A phenylalanine on one of the target's loops sat in a cradle of binder side chains, drawn from all three CDR loops and the framework. The target was a ChsH2 C-terminal OB-fold domain-containing protein from Eubacteriales, and the binder was a 125-residue nanobody. All structures and binding effects here were computed, and would need experiments to confirm them.

Target sequence: MTKVLKVELPFDLRTSYDNNIFFETAHNEKKFILPYCNSCNQYYWPAGFICQHCGSKDVEWREASGRGKLYSFVEGRFAFHPAIKEYLPIAICTVDLDEGPRVFGRLVNYDDIEKVPYDVPVNLVWLEDEAKGITITGWELEANTEDK

Starting nanobody: QVQLVESGGGSVQAGGSLRLSCAASGKFDFLIAMGWFRQAPGKEREGVAALFEVFGLLYYADSVKGRFTVSLDNAKNTVYLQMNSLKPEDTALYYCAAQILTTRGGLPYLDPPYWGQGTQVTVSA

The two are predicted to dock like this:
Amino acid sequence: MTKVLKVELPFDLRTSYDNNIFFETAHNEKKFILPYCNSCNQYYWPAGFICQHCGSKDVEWREASGRGKLYSFVEGRFAFHPAIKEYLPIAICTVDLDEGPRVFGRLVNYDDIEKVPYDVPVNLVWLEDEAKGITITGWELEANTEDK
Amino acid sequence: QVQLVESGGGSVQAGGSLRLSCAASGKFDFLIAMGWFRQAPGKEREGVAALFEVFGLLYYADSVKGRFTVSLDNAKNTVYLQMNSLKPEDTALYYCAAQILTTRGGLPYLDPPYWGQGTQVTVSA
Repeated sequence: MTKVLKVELPFDLRTSYDNNIFFETAHNEKKFILPYCNSCNQYYWPAGFICQHCGSKDVEWREASGRGKLYSFVEGRFAFHPAIKEYLPIAICTVDLDEGPRVFGRLVNYDDIEKVPYDVPVNLVWLEDEAKGITITGWELEANTEDK
Repeated sequence: QVQLVESGGGSVQAGGSLRLSCAASGKFDFLIAMGWFRQAPGKEREGVAALFEVFGLLYYADSVKGRFTVSLDNAKNTVYLQMNSLKPEDTALYYCAAQILTTRGGLPYLDPPYWGQGTQVTVSA
């Protein structure tokens, strides 16, 4: 069962026809879904109605594992906008999913960004702003899970 | 280094429209966020609109909601601000800003935002 953390997000969700169902499913069902091409049998990202690898329209959304390897990360200590200043520091990461695609998210549940290792297992954590009705992806080091 | 080049400012009458552009160039791996800020004489700089493309999030100041639209052309690393129904109180120097990711294996800290030089928007009554 995927962990859910309550957060405050001083932003609105940017929706498109390509990614709307991802965010709706994340918020309403807490399910991690990715687009899948039935012609070349692989997941892809970013979302689209046409497979970016082979051009097929035979694509669908499938549940994905919420597991991967931490590829890159940075800790932001400067506010891009004054509204986020009280929420700093904020960490951003990229994750190579077990299913293949590389995705962005927030890095959470770490102690010292300088001690965070590359290429280690991470698990999905939902970051939910209940008041705004928005849920986005977070990632935590598997080594830092509560059940260790 | 990253450079931001703004264009599209000018003078219009109230009710008019302008479209600002800001192109990002230089060496970086990912564009994390781009947005627009403005500063009127005697006032503090305020955020106008922003896209946090990597998270699917956006921001508009309450004073511009419904009138301004921010958009991004990823192929050109260019953010646009479409300003409609302009009011005299929109008169300001408009700045583009961006946050980018440039490294793996270096210090794990995000650089402060990069800023453009600003472009003047003047709205007459």

That phenylalanine was Phe80 (numbering is sequential along each chain, with no antibody scheme). Elsewhere, the binder's CDR2 paired with the target strand from Asp12 to Arg14, while CDR3 ran along target Tyr71 to Phe78. Each variant was made from the template, meaning the best design so far.

Now, when it came to G56E+Y109A, predicted binding stayed about where it was. In CDR2, Glu56 kept the backbone hydrogen bond to target Arg14 and reached Phe23. In CDR3, Ala109 gave up the tyrosine's hydrogen bond to target Glu114 and most of its packing. Either those contacts mattered little or the swaps offset each other. The template was unchanged.

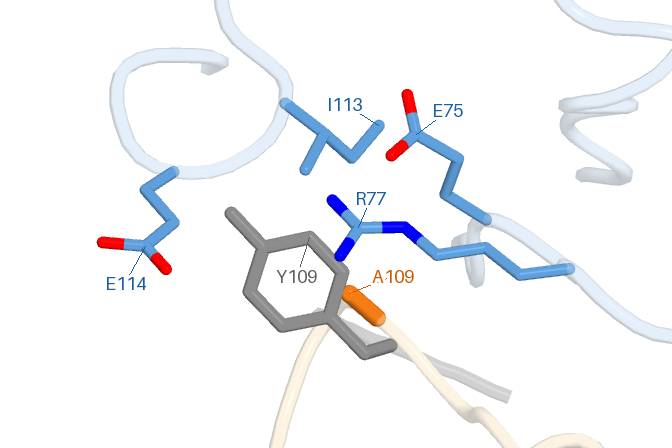
Y109A beside target Glu75, Arg77, Ile113 and Glu114, with the old side chain gray, the new one orange and target residues blue. Here and below, any dashes link polar atoms that lie close in one sampled model; the text follows the consensus of the predictions, so the two can differ.

Looking at L58I+Y59W, the computed verdict was favorable, and this variant became the template. In CDR2, Ile58 preserved the backbone bond to target Asp12 and added packing against it. Trp59 lay against target Phe11 and His81, as the tyrosine had. A branched residue suited to strands and a broader ring may have improved the fit, though neither was tested alone.

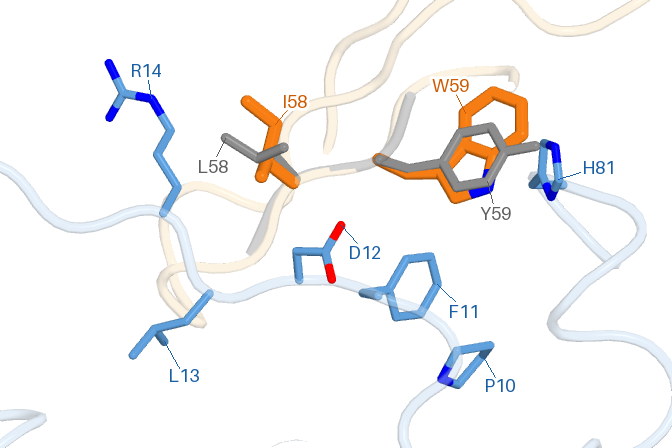
L58I+Y59W with target Pro10 through Arg14 and His81.

Relative to the template, A98G was predicted to bind about the same, and was not kept. This CDR3 position only grazed target Phe80 with or without its methyl group, so there was little contact to lose.

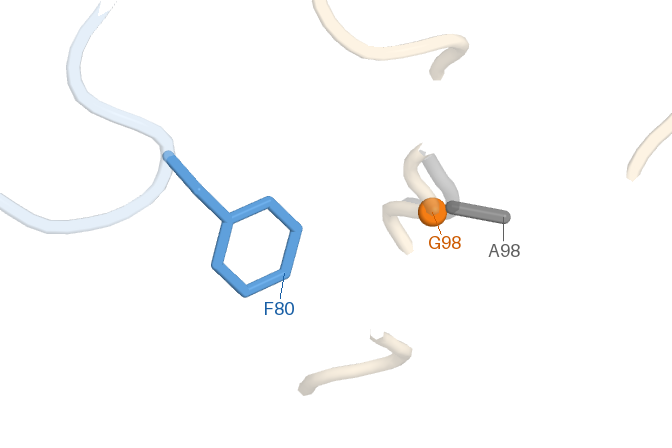
A98G near target Phe80.

Here was the call for L57I+A98Y: modelled binding was down. Binder Leu57 had nestled against target Phe11, Leu13 and Ile136, whereas isoleucine reached only Phe11. Binder Tyr98 found no stable partner on the target, and the salt bridge from binder Glu53 to target Arg14 disappeared. Either the altered branching or the added bulk could have been responsible.

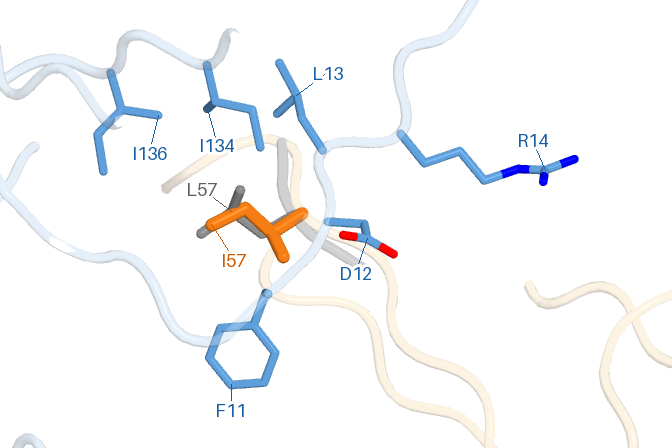
L57I among target Phe11, Leu13, Ile134 and Ile136.

Predicted binding after T103I+R104V+P108M remained comparable, so the template stood. Within CDR3, Ile103 still touched target Tyr71, but Val104 lost the arginine's contacts with Tyr71, Tyr118 and Asp119. Binder Met108 traded the proline's backbone bond to target Glu75 and packing on Ile113 and Glu114 for a patch including Val74 and Ile92. That new hydrophobic contact may have balanced the losses.

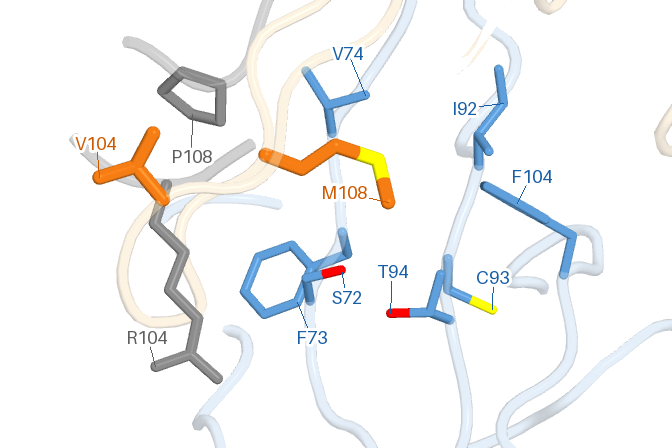
P108M and R104V with target Ser72 to Val74, Ile92 to Thr94 and Phe104, the old binder overlaid on the new pose.

When it came to R104P alone, computed binding again held level, and the swap was set aside. Binder Arg104 had formed a salt bridge with target Asp119, hydrogen-bonded to the Tyr71 backbone and leaned on Tyr71 and Tyr118. Proline did none of this, suggesting that these impressive-looking contacts brought little net benefit.

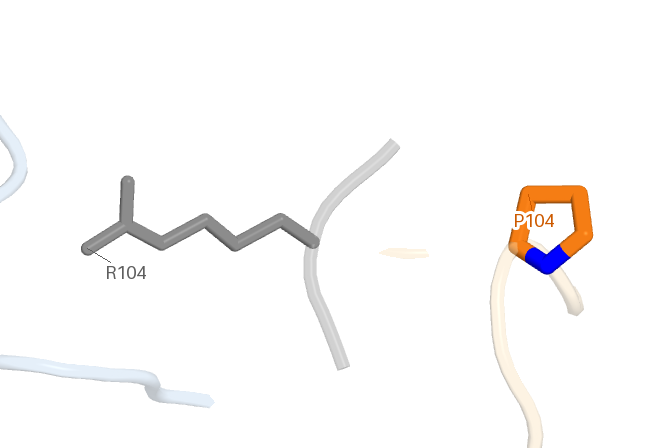
R104P with the old binder overlaid on the new pose and no target residue close enough to draw.

For F30Y, the predicted verdict was favorable. The CDR1 ring still rested on target Phe104, now joined by binder Ile32, while binder Trp59 gained a hydrogen bond to target His81 and lost touch with Phe11. The added hydroxyl had no evident partner, so the benefit may have come from a subtle reseating. Tyr30 entered the template.

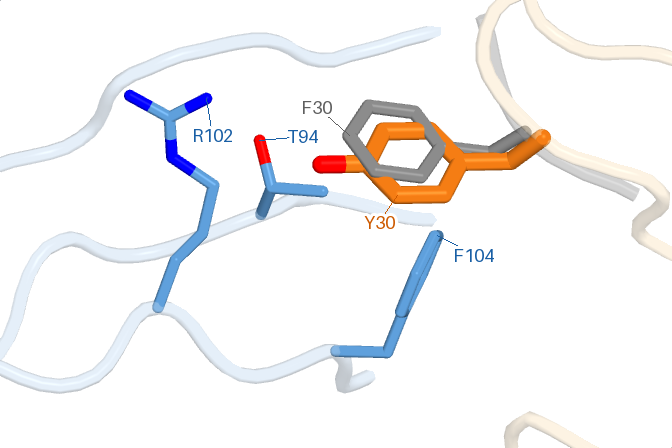
F30Y beside target Thr94, Arg102 and Phe104.

Relative to this new template, Y30V was expected to bind worse. Valine still touched target Phe104, but binder Leu101 came away from that ring, and binder Thr103 from target Tyr71 and Ser72. A small branched side chain perhaps supported the surrounding packing less well than an aromatic one.

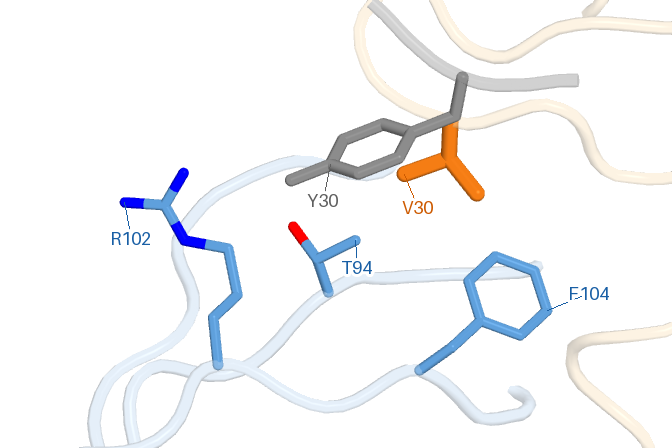
Y30V beside target Thr94, Arg102 and Phe104.

The call for V54N+A98G+Y109R was that predicted binding fell. Binder Asn54 put a polar amide against target Phe104, where valine had offered a hydrophobic surface. Binder Arg109 lost the tyrosine's hold on target Ile113 and Glu114. Since A98G had been neutral earlier, the other swaps were the likelier causes.

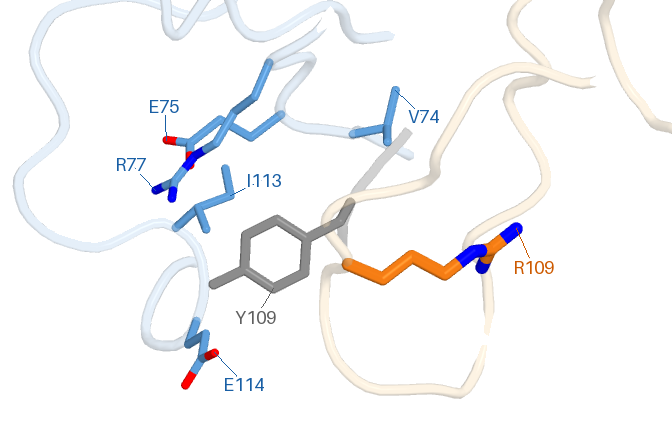
Y109R with target Val74, Glu75, Arg77, Ile113 and Glu114.

Modelled binding after Q99P deteriorated sharply. Proline met target Phe80 just as glutamine had, but binder Ala50 lost that ring and binder Phe52 lost target His81. Proline restricts the backbone and removes its amide hydrogen, which may have distorted the base of CDR3.

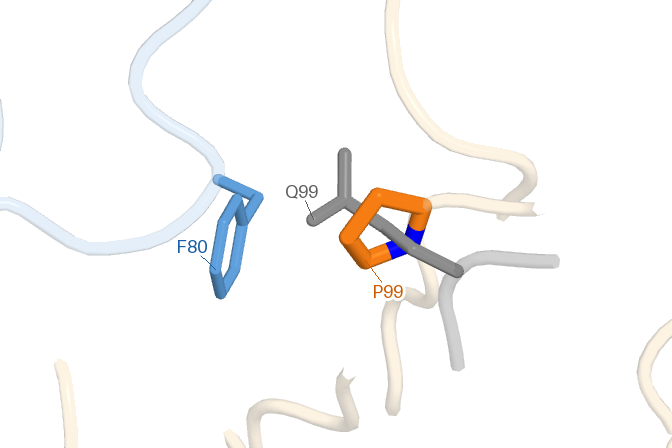
Q99P against target Phe80.

Now, when it came to A33P+F55Y+Y109L, predicted binding got much worse. Binder Pro33 stayed on target Phe80, and binder Leu109 kept packing on Ile113 and Glu114 without the hydrogen bond to the latter. In CDR2, Tyr55 bonded to the target's Gly105 backbone but shed the phenylalanine's contacts with Ile92 and Phe104. A hydroxyl in a greasy patch and a proline in CDR1 were both plausible costs.

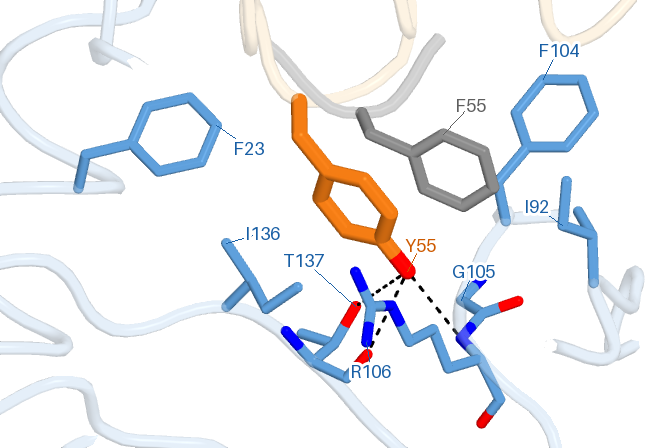
F55Y among target Ile92, Phe104, Gly105, Arg106 and Ile136.

Looking at R104K, the computed verdict was unfavorable. Lysine retained the salt bridge to target Asp119 and the packing on Tyr71 and Tyr118, but lost the bond to the Tyr71 backbone. Binder Thr103 also slipped off target Tyr71 and Ser72. Because proline had dropped all of the arginine's contacts without penalty on an earlier template, the missing bond did not readily explain this result.

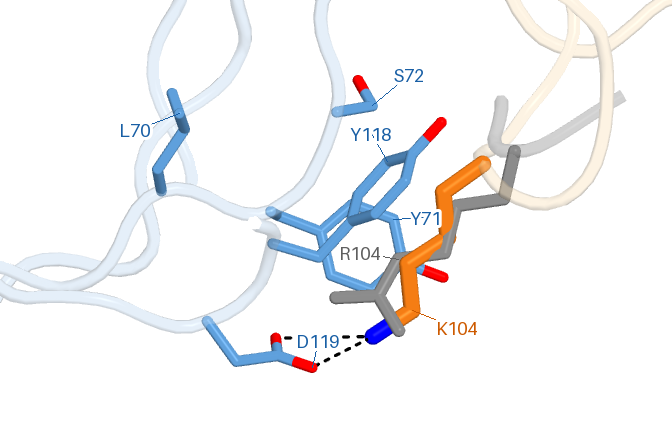
R104K with target Tyr71, Ser72, Tyr118 and Asp119.

Relative to the template, A97R+P112D was predicted to bind far worse. In CDR3, Arg97 kept the alanine's contact with target Phe80 and added a hydrogen bond to its backbone, while Asp112 largely gave up the proline's packing on target Phe78. Both swaps put charge beside aromatic rings, and the long arginine may also have crowded the cradle.

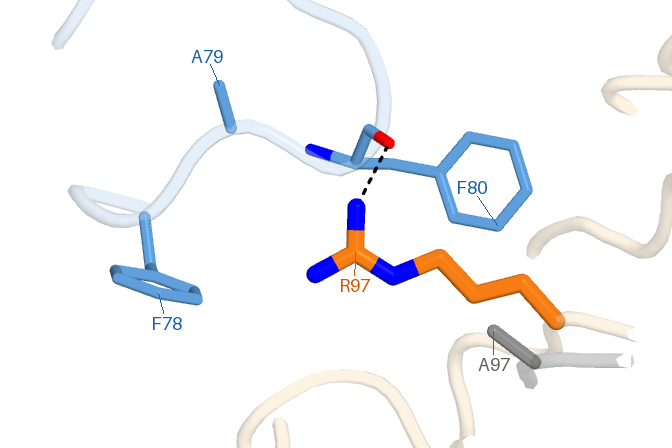
A97R beside target Phe78, Ala79 and Phe80.

Here was the call for I32Q+L57I+I58L: computed binding was down steeply. Binder Gln32 held on to target Ile92 but lost Phe104. In CDR2, Ile57 again missed target Leu13 and Ile136, and the return to Leu58 removed packing on Asp12. Contact thinned at every swapped position, so the blame could not be assigned to just one.

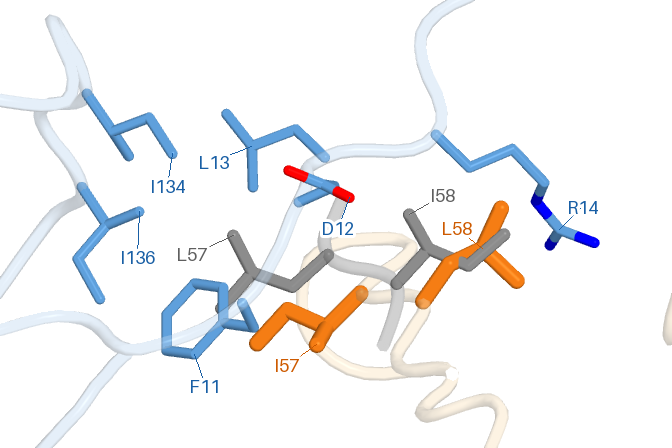
L57I+I58L with target Phe11 through Arg14, Ile134 and Ile136.

Predicted binding after F52L+R104M+P113W deteriorated greatly. Binder Leu52 kept target Phe11 and Phe80 but lost His81, binder Met104 made no lasting contact, and binder Trp113 spread from target Phe80 onto Phe78. Meanwhile, binder Ala33 left Phe80 and binder Trp59 lost its bond to His81, suggesting a disturbed fit around that target loop.

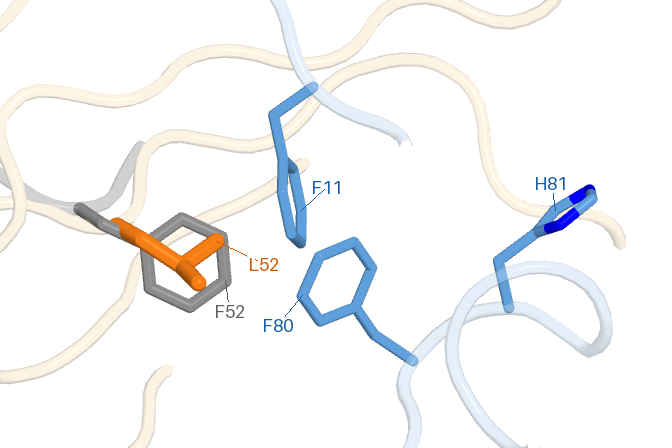
F52L with target Phe11, Phe80 and His81.

When it came to L57D, modelled binding got far worse. Aspartate stayed on target Phe11 and gained a hydrogen bond to His81, but abandoned Leu13 and Ile136. Next door, binder Ile58 lost its backbone bond to target Asp12. Placing a charge in this hydrophobic patch probably cost much more than the new bond repaid.

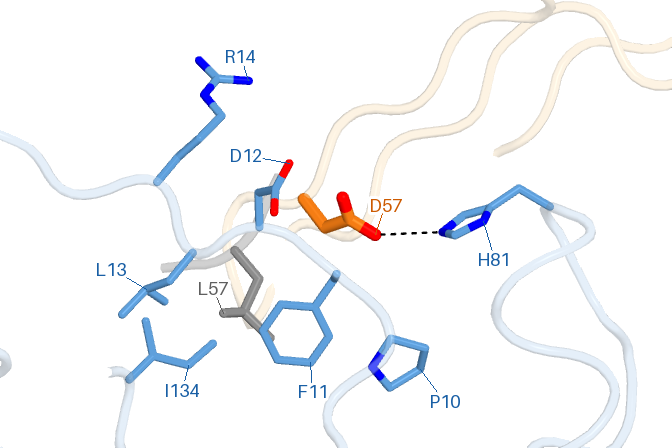
L57D among target Phe11, Asp12, Leu13, His81 and Ile134.

Looking at L101M, the predicted verdict was neutral, and the template kept its leucine. This CDR3 side chain held target Val74 while exchanging Phe104 for Ser72 and Phe73, apparently an even trade between similarly sized hydrophobic residues.

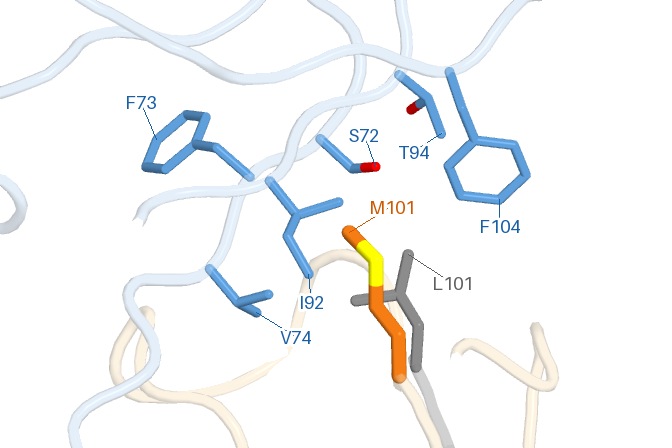
L101M with target Ser72, Phe73, Val74 and Phe104.

Relative to the template, M34T+Q99E+L110V was predicted to bind better, and all three swaps were kept. Binder Val110 gave up the leucine's packing on target Val74 and Gly76, but retained the backbone bond to Glu75 and added one to Arg77. Binder Glu99 still lay against target Phe80, which position 34 in CDR1 only brushed before and after. Longer backbone pairing was an appealing explanation, but no variant isolated it.

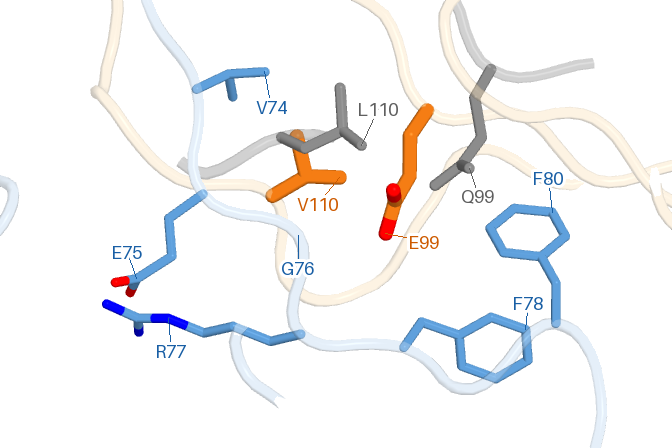
L110V and Q99E with target Val74 through Phe78 and Phe80.

That variant was the best overall, with far better predicted binding than the starting nanobody and a confidently modelled interface. It carried F30Y+M34T+L58I+Y59W+Q99E+L110V.

Final sequence: QVQLVESGGGSVQAGGSLRLSCAASGKFDYLIATGWFRQAPGKEREGVAALFEVFGLIWYADSVKGRFTVSLDNAKNTVYLQMNSLKPEDTALYYCAAEILTTRGGLPYVDPPYWGQGTQVTVSA

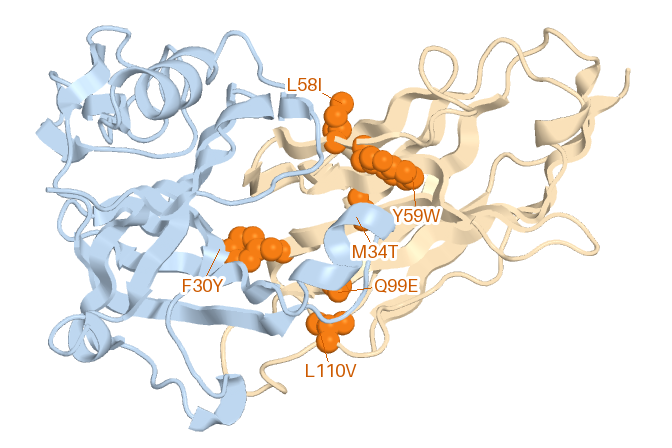
The final complex, with the target pale blue, the binder pale orange and side chains that differ from the start as orange spheres.

So what did this target want? Around its Phe80, the predictions favored a close cradle, with alanines at binder positions 33, 50 and 97, phenylalanine at 37, and glutamate or glutamine at 99. Along the target's Phe11 to Arg14 and nearby His81, they favored backbone pairing through binder positions 56 and 58, leucine at 57, an aromatic at 52, and Ile58 together with Trp59. Over target Ile92 and Phe104, they preferred binder Tyr30 alongside hydrophobic residues at 32, 54 and 55. In CDR3, the best design paired Pro108 and Val110 with the target backbone, while position 101 accepted leucine or methionine. Binder Arg104 was replaceable, though even the conservative lysine could carry a cost.

The clearest things to avoid, going by single swaps in the binder, were aspartate at 57, proline at 99 and valine at 30. Combined swaps also cast doubt on extra bulk around target Phe80 and on more polar residues at binder positions 32, 54 and 55. Overall, the predictions favored snug hydrophobic packing and intact backbone pairing over new side-chain hydrogen bonds gained at their expense.